# Mutating a minibinder against a bacterial YybH family protein

The binder covers a sheet of β-strands and adjoining loops on a bacterial YybH family protein. This surface mixes aliphatic and aromatic side chains with charged glutamates and arginines.

Target sequence: MNKNKPLEANNPNEPATEGVERTAQEILAALLAKDSAKVNSYYAPDAVIATSGRPAARGGEAVSRAIRNDVADPNFKMSLSNEKTEVAGSGDLAYRRGAFTITFTNPQTKQAENAAGTYLTVFRKQADGSWKVVEDFGV

Starting binder, a helical design of 77 residues: MSEEEYDEAVEMFKEVFFANEDELYEEAGLDPNEPLTREALEKLAEVMPKKFPELSEKDVGPEIMVQMVAISVILAR

Predicted complex (target, then binder):
């Protein structure tokens, strides 16, 4: 029924691990391109972003605002390393985790600042076979 | 918290969760067949250290506790 759809958007035959990994790469690429609308499109309406030391962003409006704030920072950069991807046996949930680095503008000093930590991103598979973020943790 | 400390917590929570999954869902008042919500994660994160005080020795805080539960649930499914 979906024979003419683009593979990257809606491929029901893609292995679950590969789909999660591709989705995560697309999110990071969109984030580095400062395309906040595209980044936001990968988050479920009920998603939560929980970064240590900050109030959690819960739900679509708060998440959208958090993403826009990050991409508006001209010093914003991010990398992810030491990734591990696990897909539940049920096939509808997955996580990625590892280390991250970010560069951001310190609001006090107005200078670029580097930080590092660990991340965990939880994905839920959608009815169309795509993956969306439901939990996005950073510590 | 270092990557090493995070990884150690992952293994500790995973071992406790796998060994006690049915009991933990029962104590949390949750059905393991229902969708995993943030509320369900938070409920499990409250129950686990109460029932297994050794998890409190990590002193990881509530947000990391929820992360450990999420990883454990996904690995168990």
């Amino acid at each position: 029924m979906n024979k003419n759809k683009p593979l990257e958007a809606n491929n029901p035959n893609e292995p679950a691990t590969e789909g999660v990994e591709r989705t995560a790469q697309e999110i990071l690429a969109a984030l580095l391109a400062k395309d906040s609308a595209k980044v936001n499109s990968y988050y479920a309406p009920d998603a939560v972003i929980a970064t240590s030391g900050r109030p959690a962003a819960r739900g679509g409006e708060a998440v959208s605002r958090a993403i826009r704030n990050d991409v508006a920072d001209p010093n914003f950069k991010m990398s992810l390393s030491n990734e591990k991807t696990e897909v539940a046996g049920s096939g509808d949930l997955a996580y990625r985790r590892g280390a991250f680095t970010i560069t951001f503008t310190n609001p006090q000093t107005k200078q670029a600042e580097n930080a590092a930590g660990t991340y965990l991103t939880v994905f839920r598979k959608q009815a169309d076979g795509s993956w969306k973020v439901v939990e996005d943790f950073g510590v | 918290m270092s990557e090493e400390e995070y990884d150690e917590a992952v293994e500790m929570f995973k071992e406790v969760f796998f060994a006690n999954e049915d009991e933990l869902y029962e104590e949390a008042g949750l059905d393991p067949n229902e969708p995993l919500t943030r509320e369900a994660l938070e409920k499990l994160a409250e129950v686990m250290p109460k029932k297994f005080p050794e998890l409190s020795e990590k002193d990881v805080g509530p947000e990391i506790m929820v992360q450990m539960v999420a990883i454990s649930v996904i690995l168990a499914r």

All structures and changes in binding described here come from computation, not measurement. Each step mutates the current lead, the best design so far, and is compared with it. Mutated residues always belong to the binder, and the partners they touch belong to the target.

## Step 1: Y6V/L75E

Problem: Tyr6 in helix 1 touches target Thr118, while Leu75 in helix 4 lies against Glu86 and Tyr95. What do valine and glutamate do here?

Solution: The pair is expected to hurt badly. Val6 still touches Thr118. Glu75 gains a salt bridge to Lys84 and a hydrogen bond to Tyr95, but sits near the negative Glu86. Repulsion may outweigh those gains, though losing the Tyr6 ring could also matter.

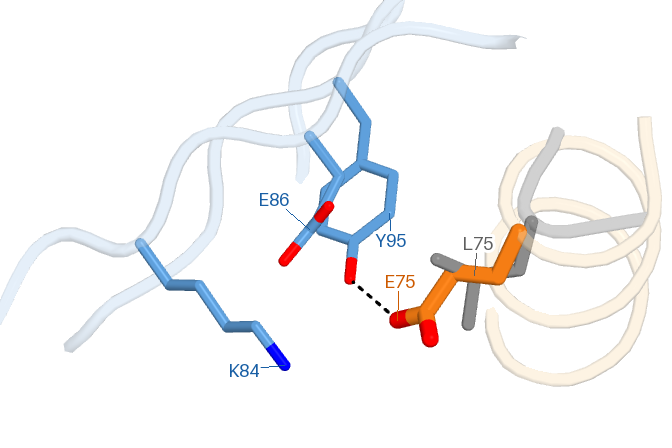
L75E beside target Lys84, Glu86 and Tyr95, with the old side chain gray, the new one orange and target residues blue. In every panel, a dashed line is a polar contact in that particular model; the text follows the consensus of the predictions, so the two can differ.

## Step 2: R38H

Problem: Arg38 in helix 2 touches target Val48 and forms a salt bridge with Glu135, close to Arg58. How does histidine compare?

Solution: R38H is predicted to boost binding and is carried forward. His38 keeps Val48, adds Phe137 and hydrogen-bonds to Glu135, including through backbone. The compact ring probably fits better while easing repulsion from target Arg58.

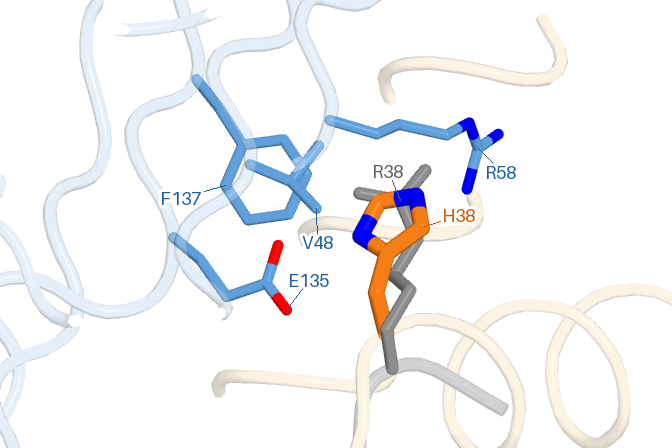
R38H among target Val48, Arg58, Glu135 and Phe137.

## Step 3: L41V

Problem: Leu41 in helix 2 rests against target Glu135. What follows when it becomes valine?

Solution: The predicted effect is negative. Val41 has no lasting target contact, probably because it is too short to reach Glu135.

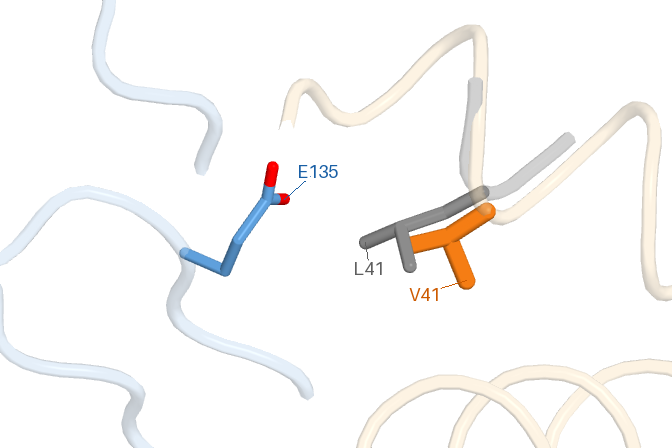
L41V near target Glu135.

## Step 4: V66M/A76K

Problem: In helix 4, Val66 touches target Phe137, while Ala76 has no regular partner. How do methionine and lysine fare?

Solution: The pair is computed to be favorable, and both join the current lead. Met66 still meets Phe137, Lys76 has no regular partner either, and binder Glu3 gains a salt bridge to target Arg97. Flexible methionine may fit the ring better, but neither mutation can be credited alone.

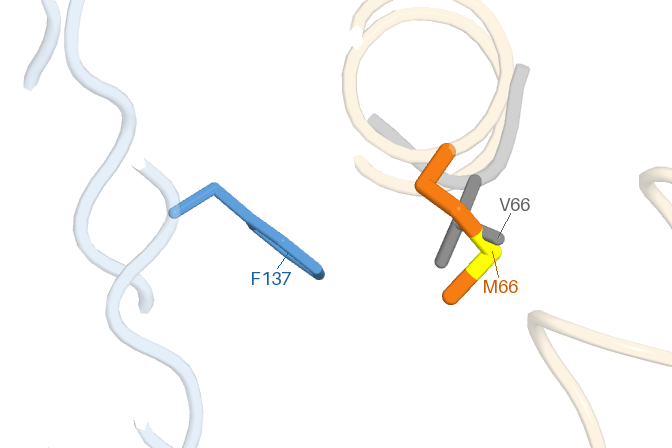
V66M beside target Phe137.

## Step 5: M66I/R77M

Problem: Met66 touches target Phe137, and the terminal Arg77 makes backbone hydrogen bonds to the loop residues Gly89 and Ser90. What changes with isoleucine and methionine?

Solution: Predicted binding is about the same, so the current lead stays. Ile66 keeps Phe137 and Met77 keeps the Ser90 bond, suggesting some freedom of side chain at both positions.

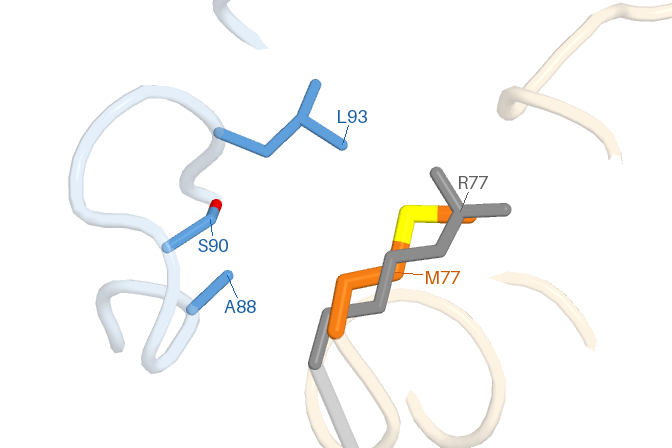
R77M near target Ala88, Ser90 and Leu93.

## Step 6: H38V/L41R

Problem: His38 touches target Val48 and Phe137 and hydrogen-bonds to Glu135, which Leu41 also contacts. What happens with valine and arginine?

Solution: The pair is predicted to diminish binding sharply. Arg41 forms a salt bridge with Glu135, but Val38 only grazes the target, and binder Leu36 and Met66 lose their packing. The new charge pair apparently cannot replace the histidine's interactions, although either mutation may contribute.

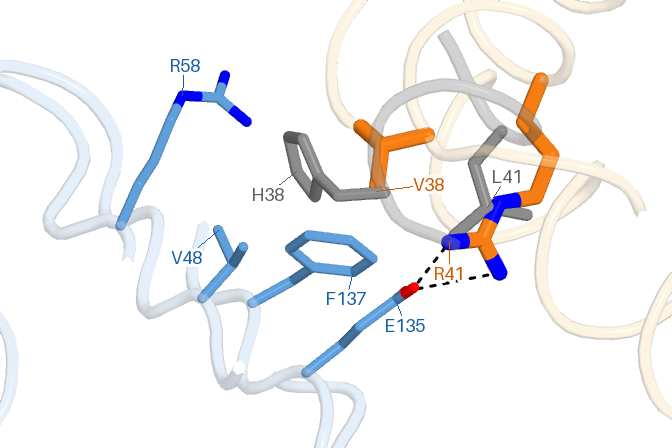
H38V/L41R among target Val48, Arg58, Glu135 and Phe137.

## Step 7: V69T

Problem: Val69 in helix 4 has no consistent target contact. What does threonine do in its place?

Solution: The computed effect is neutral, and valine stays. Thr69 also lies off the interface, where a side chain of similar shape probably changes little.

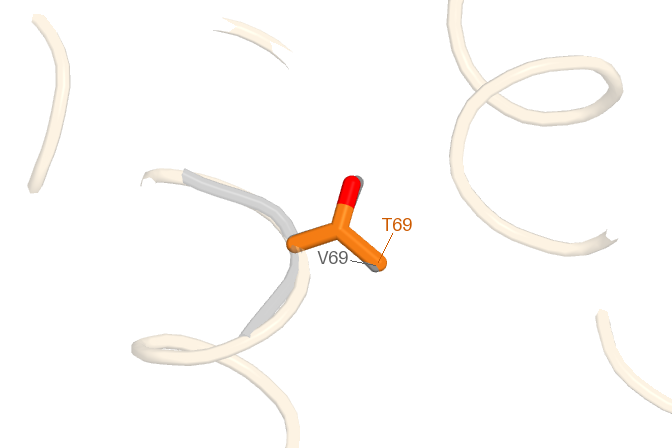
V69T, with no target residue close enough to draw.

## Step 8: H38L

Problem: His38 combines contact with target Val48 and Phe137 with hydrogen bonds to Glu135. How does leucine compare?

Solution: H38L is computed to be strongly unfavorable. Leu38 keeps both hydrophobic partners but loses the bonds to Glu135, suggesting that this position needs polar bonding as well as bulk.

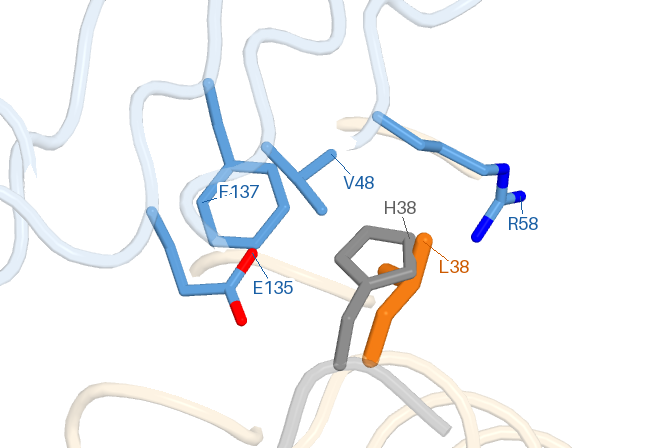
H38L among target Val48, Arg58, Glu135 and Phe137.

## Step 9: Y6P/E63M

Problem: In the current lead, Tyr6 leans on target Arg97, and Glu63 in helix 4 touches Ser52 and Val139. What do proline and methionine bring?

Solution: Together they are expected to hurt. Pro6 loses steady contact, while Met63 touches Ala50, Thr51 and Val139. Proline may disturb helix 1, but its effect cannot be separated from methionine's.

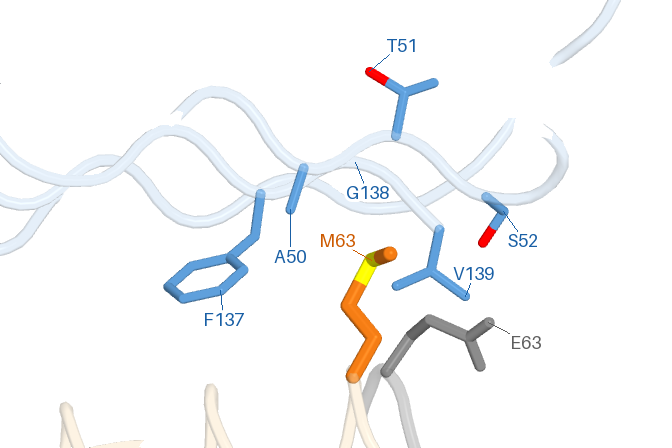
E63M near target Ala50, Thr51, Ser52 and Val139.

## Step 10: A70S/R77S

Problem: Ala70 in helix 4 brushes target Leu120, Val122 and Phe137, and Arg77 bonds to the Gly89 and Ser90 backbone. What if both become serine?

Solution: Little change in binding is predicted, and neither is kept. Ser70 makes the same light contacts, and Ser77 retains the Ser90 bond, probably because a backbone bond needs no particular side chain.

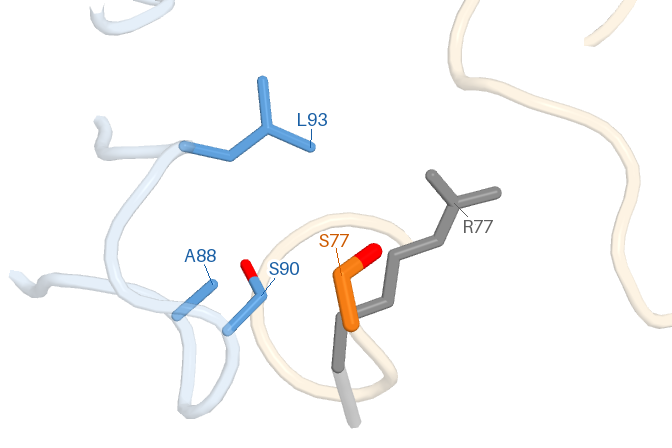
R77S near target Ala88, Ser90 and Leu93.

## Step 11: E42P

Problem: Glu42 in helix 2 forms a salt bridge with Arg58 in a target loop. What is the effect of proline?

Solution: The predicted effect is strongly negative. Pro42 has no stable target contact. Proline both removes the charge and lacks the backbone NH used in helical hydrogen bonding, so the lost bridge and a strained helix may share the blame.

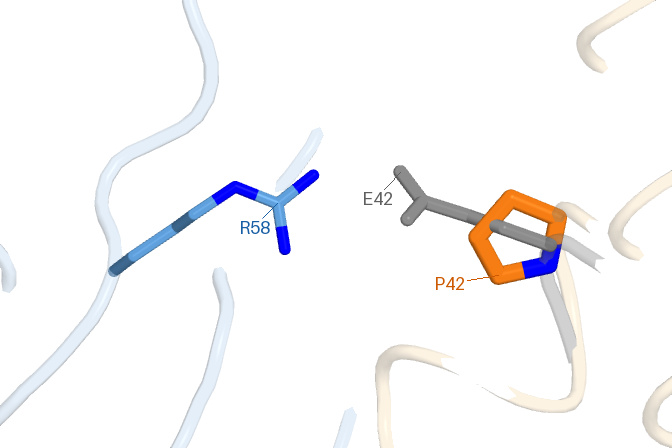
E42P near target Arg58.

## Step 12: L36M/R77Q

Problem: Leu36, in a binder loop, touches target Leu93 and makes a backbone hydrogen bond to Arg124, while Arg77 bonds to Gly89 and Ser90. How do methionine and glutamine fare?

Solution: Computed binding holds about level, leaving the current lead in place. Met36 preserves both interactions, as seems reasonable for a similar hydrophobic residue, and Gln77 keeps the Ser90 bond.

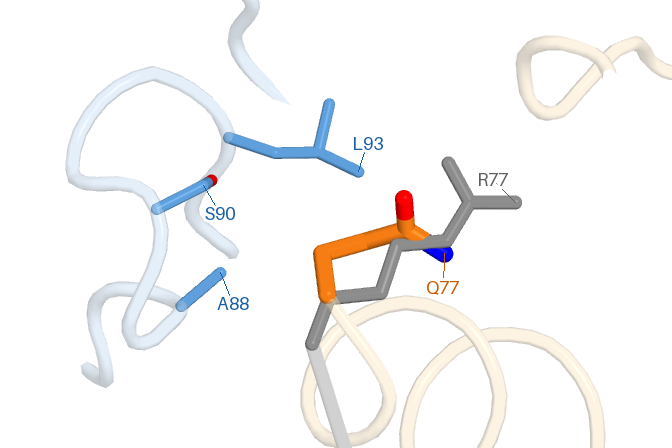
R77Q near target Ala88, Ser90 and Leu93.

## Step 13: L36E/E63P

Problem: Leu36 engages target Leu93 and Arg124, while Glu63 touches Ser52 and Val139. What follows with glutamate and proline?

Solution: The pair is predicted to diminish binding. Glu36 keeps Leu93 but loses the Arg124 bond, and Pro63 retains only Val139. A charge beside hydrophobic Leu93, a proline in helix 4, or both could be responsible.

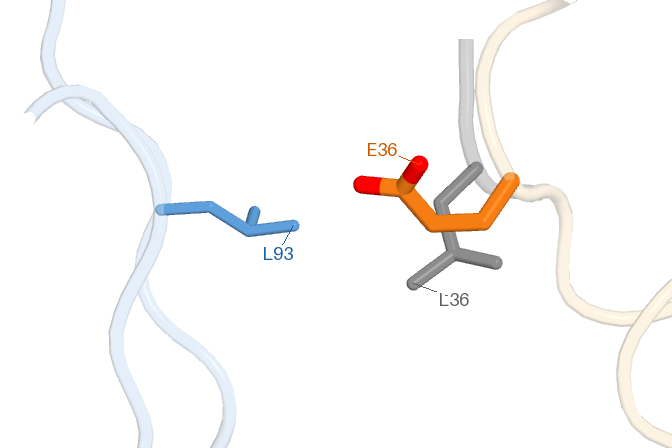
L36E beside target Leu93.

## Step 14: L41I/I74L

Problem: Leu41 touches target Glu135, and Ile74 in helix 4 nestles among Ala88, Leu93, Ala94, Tyr95 and Val122. What happens when the two isomers trade places?

Solution: The swap is computed to be roughly neutral and is not kept. Ile41 reaches Glu135, unlike the earlier valine, and Leu74 keeps every partner but Val122. Size and hydrophobicity seem to matter more than branching.

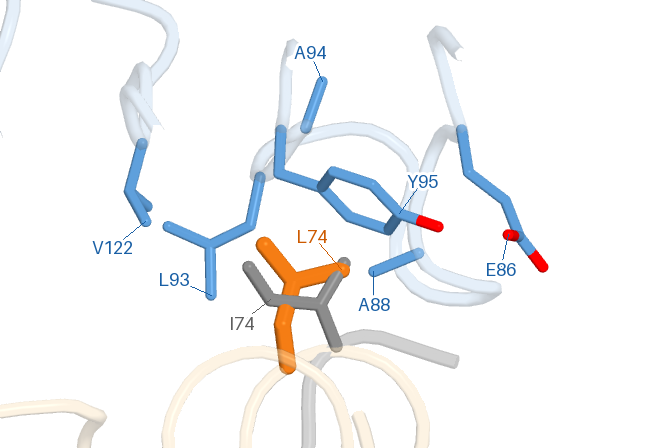
I74L among target Ala88, Leu93, Ala94, Tyr95 and Val122.

## Step 15: I74P

Problem: Ile74 covers the target patch around Leu93, Tyr95 and Val122. How does proline compare?

Solution: I74P is expected to hurt greatly. Pro74 only skims Ala88, Gly89 and Leu93, and binder Leu36 loses its packing against Leu93. Proline probably leaves the patch underfilled and distorts the end of helix 4.

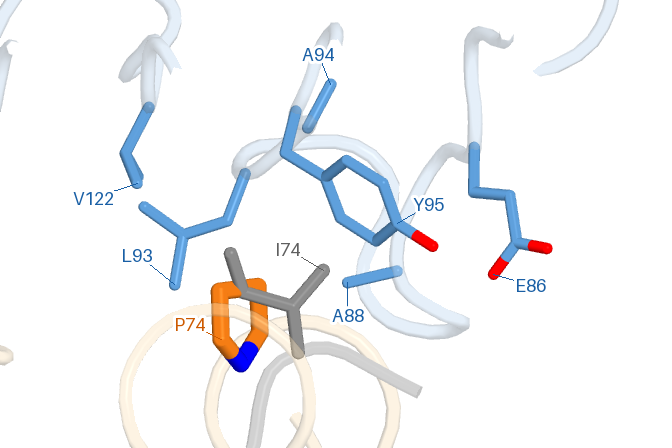
I74P among target Ala88, Leu93, Ala94, Tyr95 and Val122.

## Step 16: I71V

Problem: Ile71 in helix 4 contacts target Tyr95 and Leu120. What does valine change?

Solution: Predicted binding hardly moves, and isoleucine stays. Val71 keeps Tyr95 but loses Leu120, so that contact appears dispensable. The salt bridge from binder Glu3 to target Arg97 also disappears, as in several neutral and unfavorable steps, so its loss explains little.

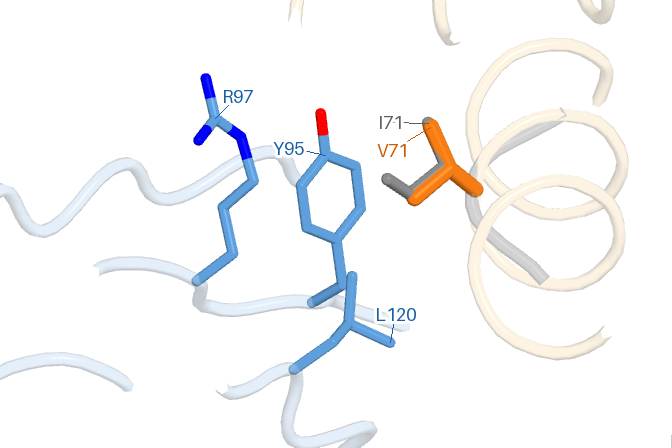
I71V near target Tyr95, Arg97 and Leu120.

## The final design: R38H/V66M/A76K

The best design overall comes from step 4 and is predicted to bind far better than the start.

Final sequence: MSEEEYDEAVEMFKEVFFANEDELYEEAGLDPNEPLTHEALEKLAEVMPKKFPELSEKDVGPEIMMQMVAISVILKR

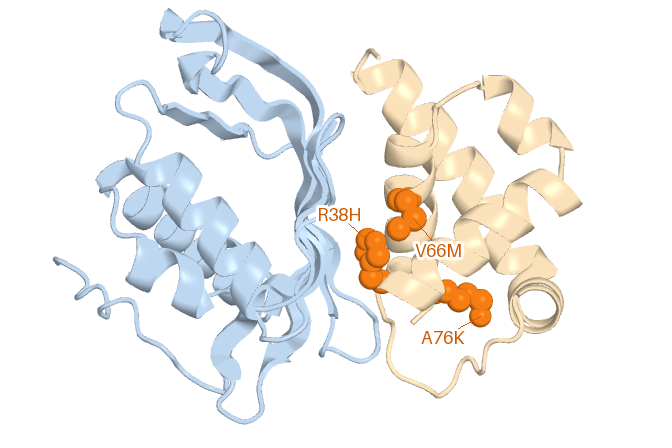
The final complex, with the target pale blue, the binder pale orange and the R38H/V66M/A76K side chains as orange spheres.

## What this target wants from a binder

In helix 2, the predictions favor histidine at position 38, where it touches target Val48 and Phe137 while hydrogen-bonding to Glu135. They also favor a leucine-sized residue at 41 and glutamate at 42, opposite target Arg58.

Elsewhere, they favor hydrophobic binder side chains: 36 against Leu93, 66 against Phe137, 71 and 75 against Tyr95, and isoleucine or leucine at 74 on the patch around Leu93 and Tyr95. Binder positions 69 and 70 accept small polar replacements, and 77, which bonds through its backbone, accepts varied side chains.

The predictions argue against aliphatic replacements at 38, shortening 41, and proline in the contact helices, especially at 42 and 74. Less certainly, since the evidence comes from paired mutations, they also disfavor glutamate at 36 or 75.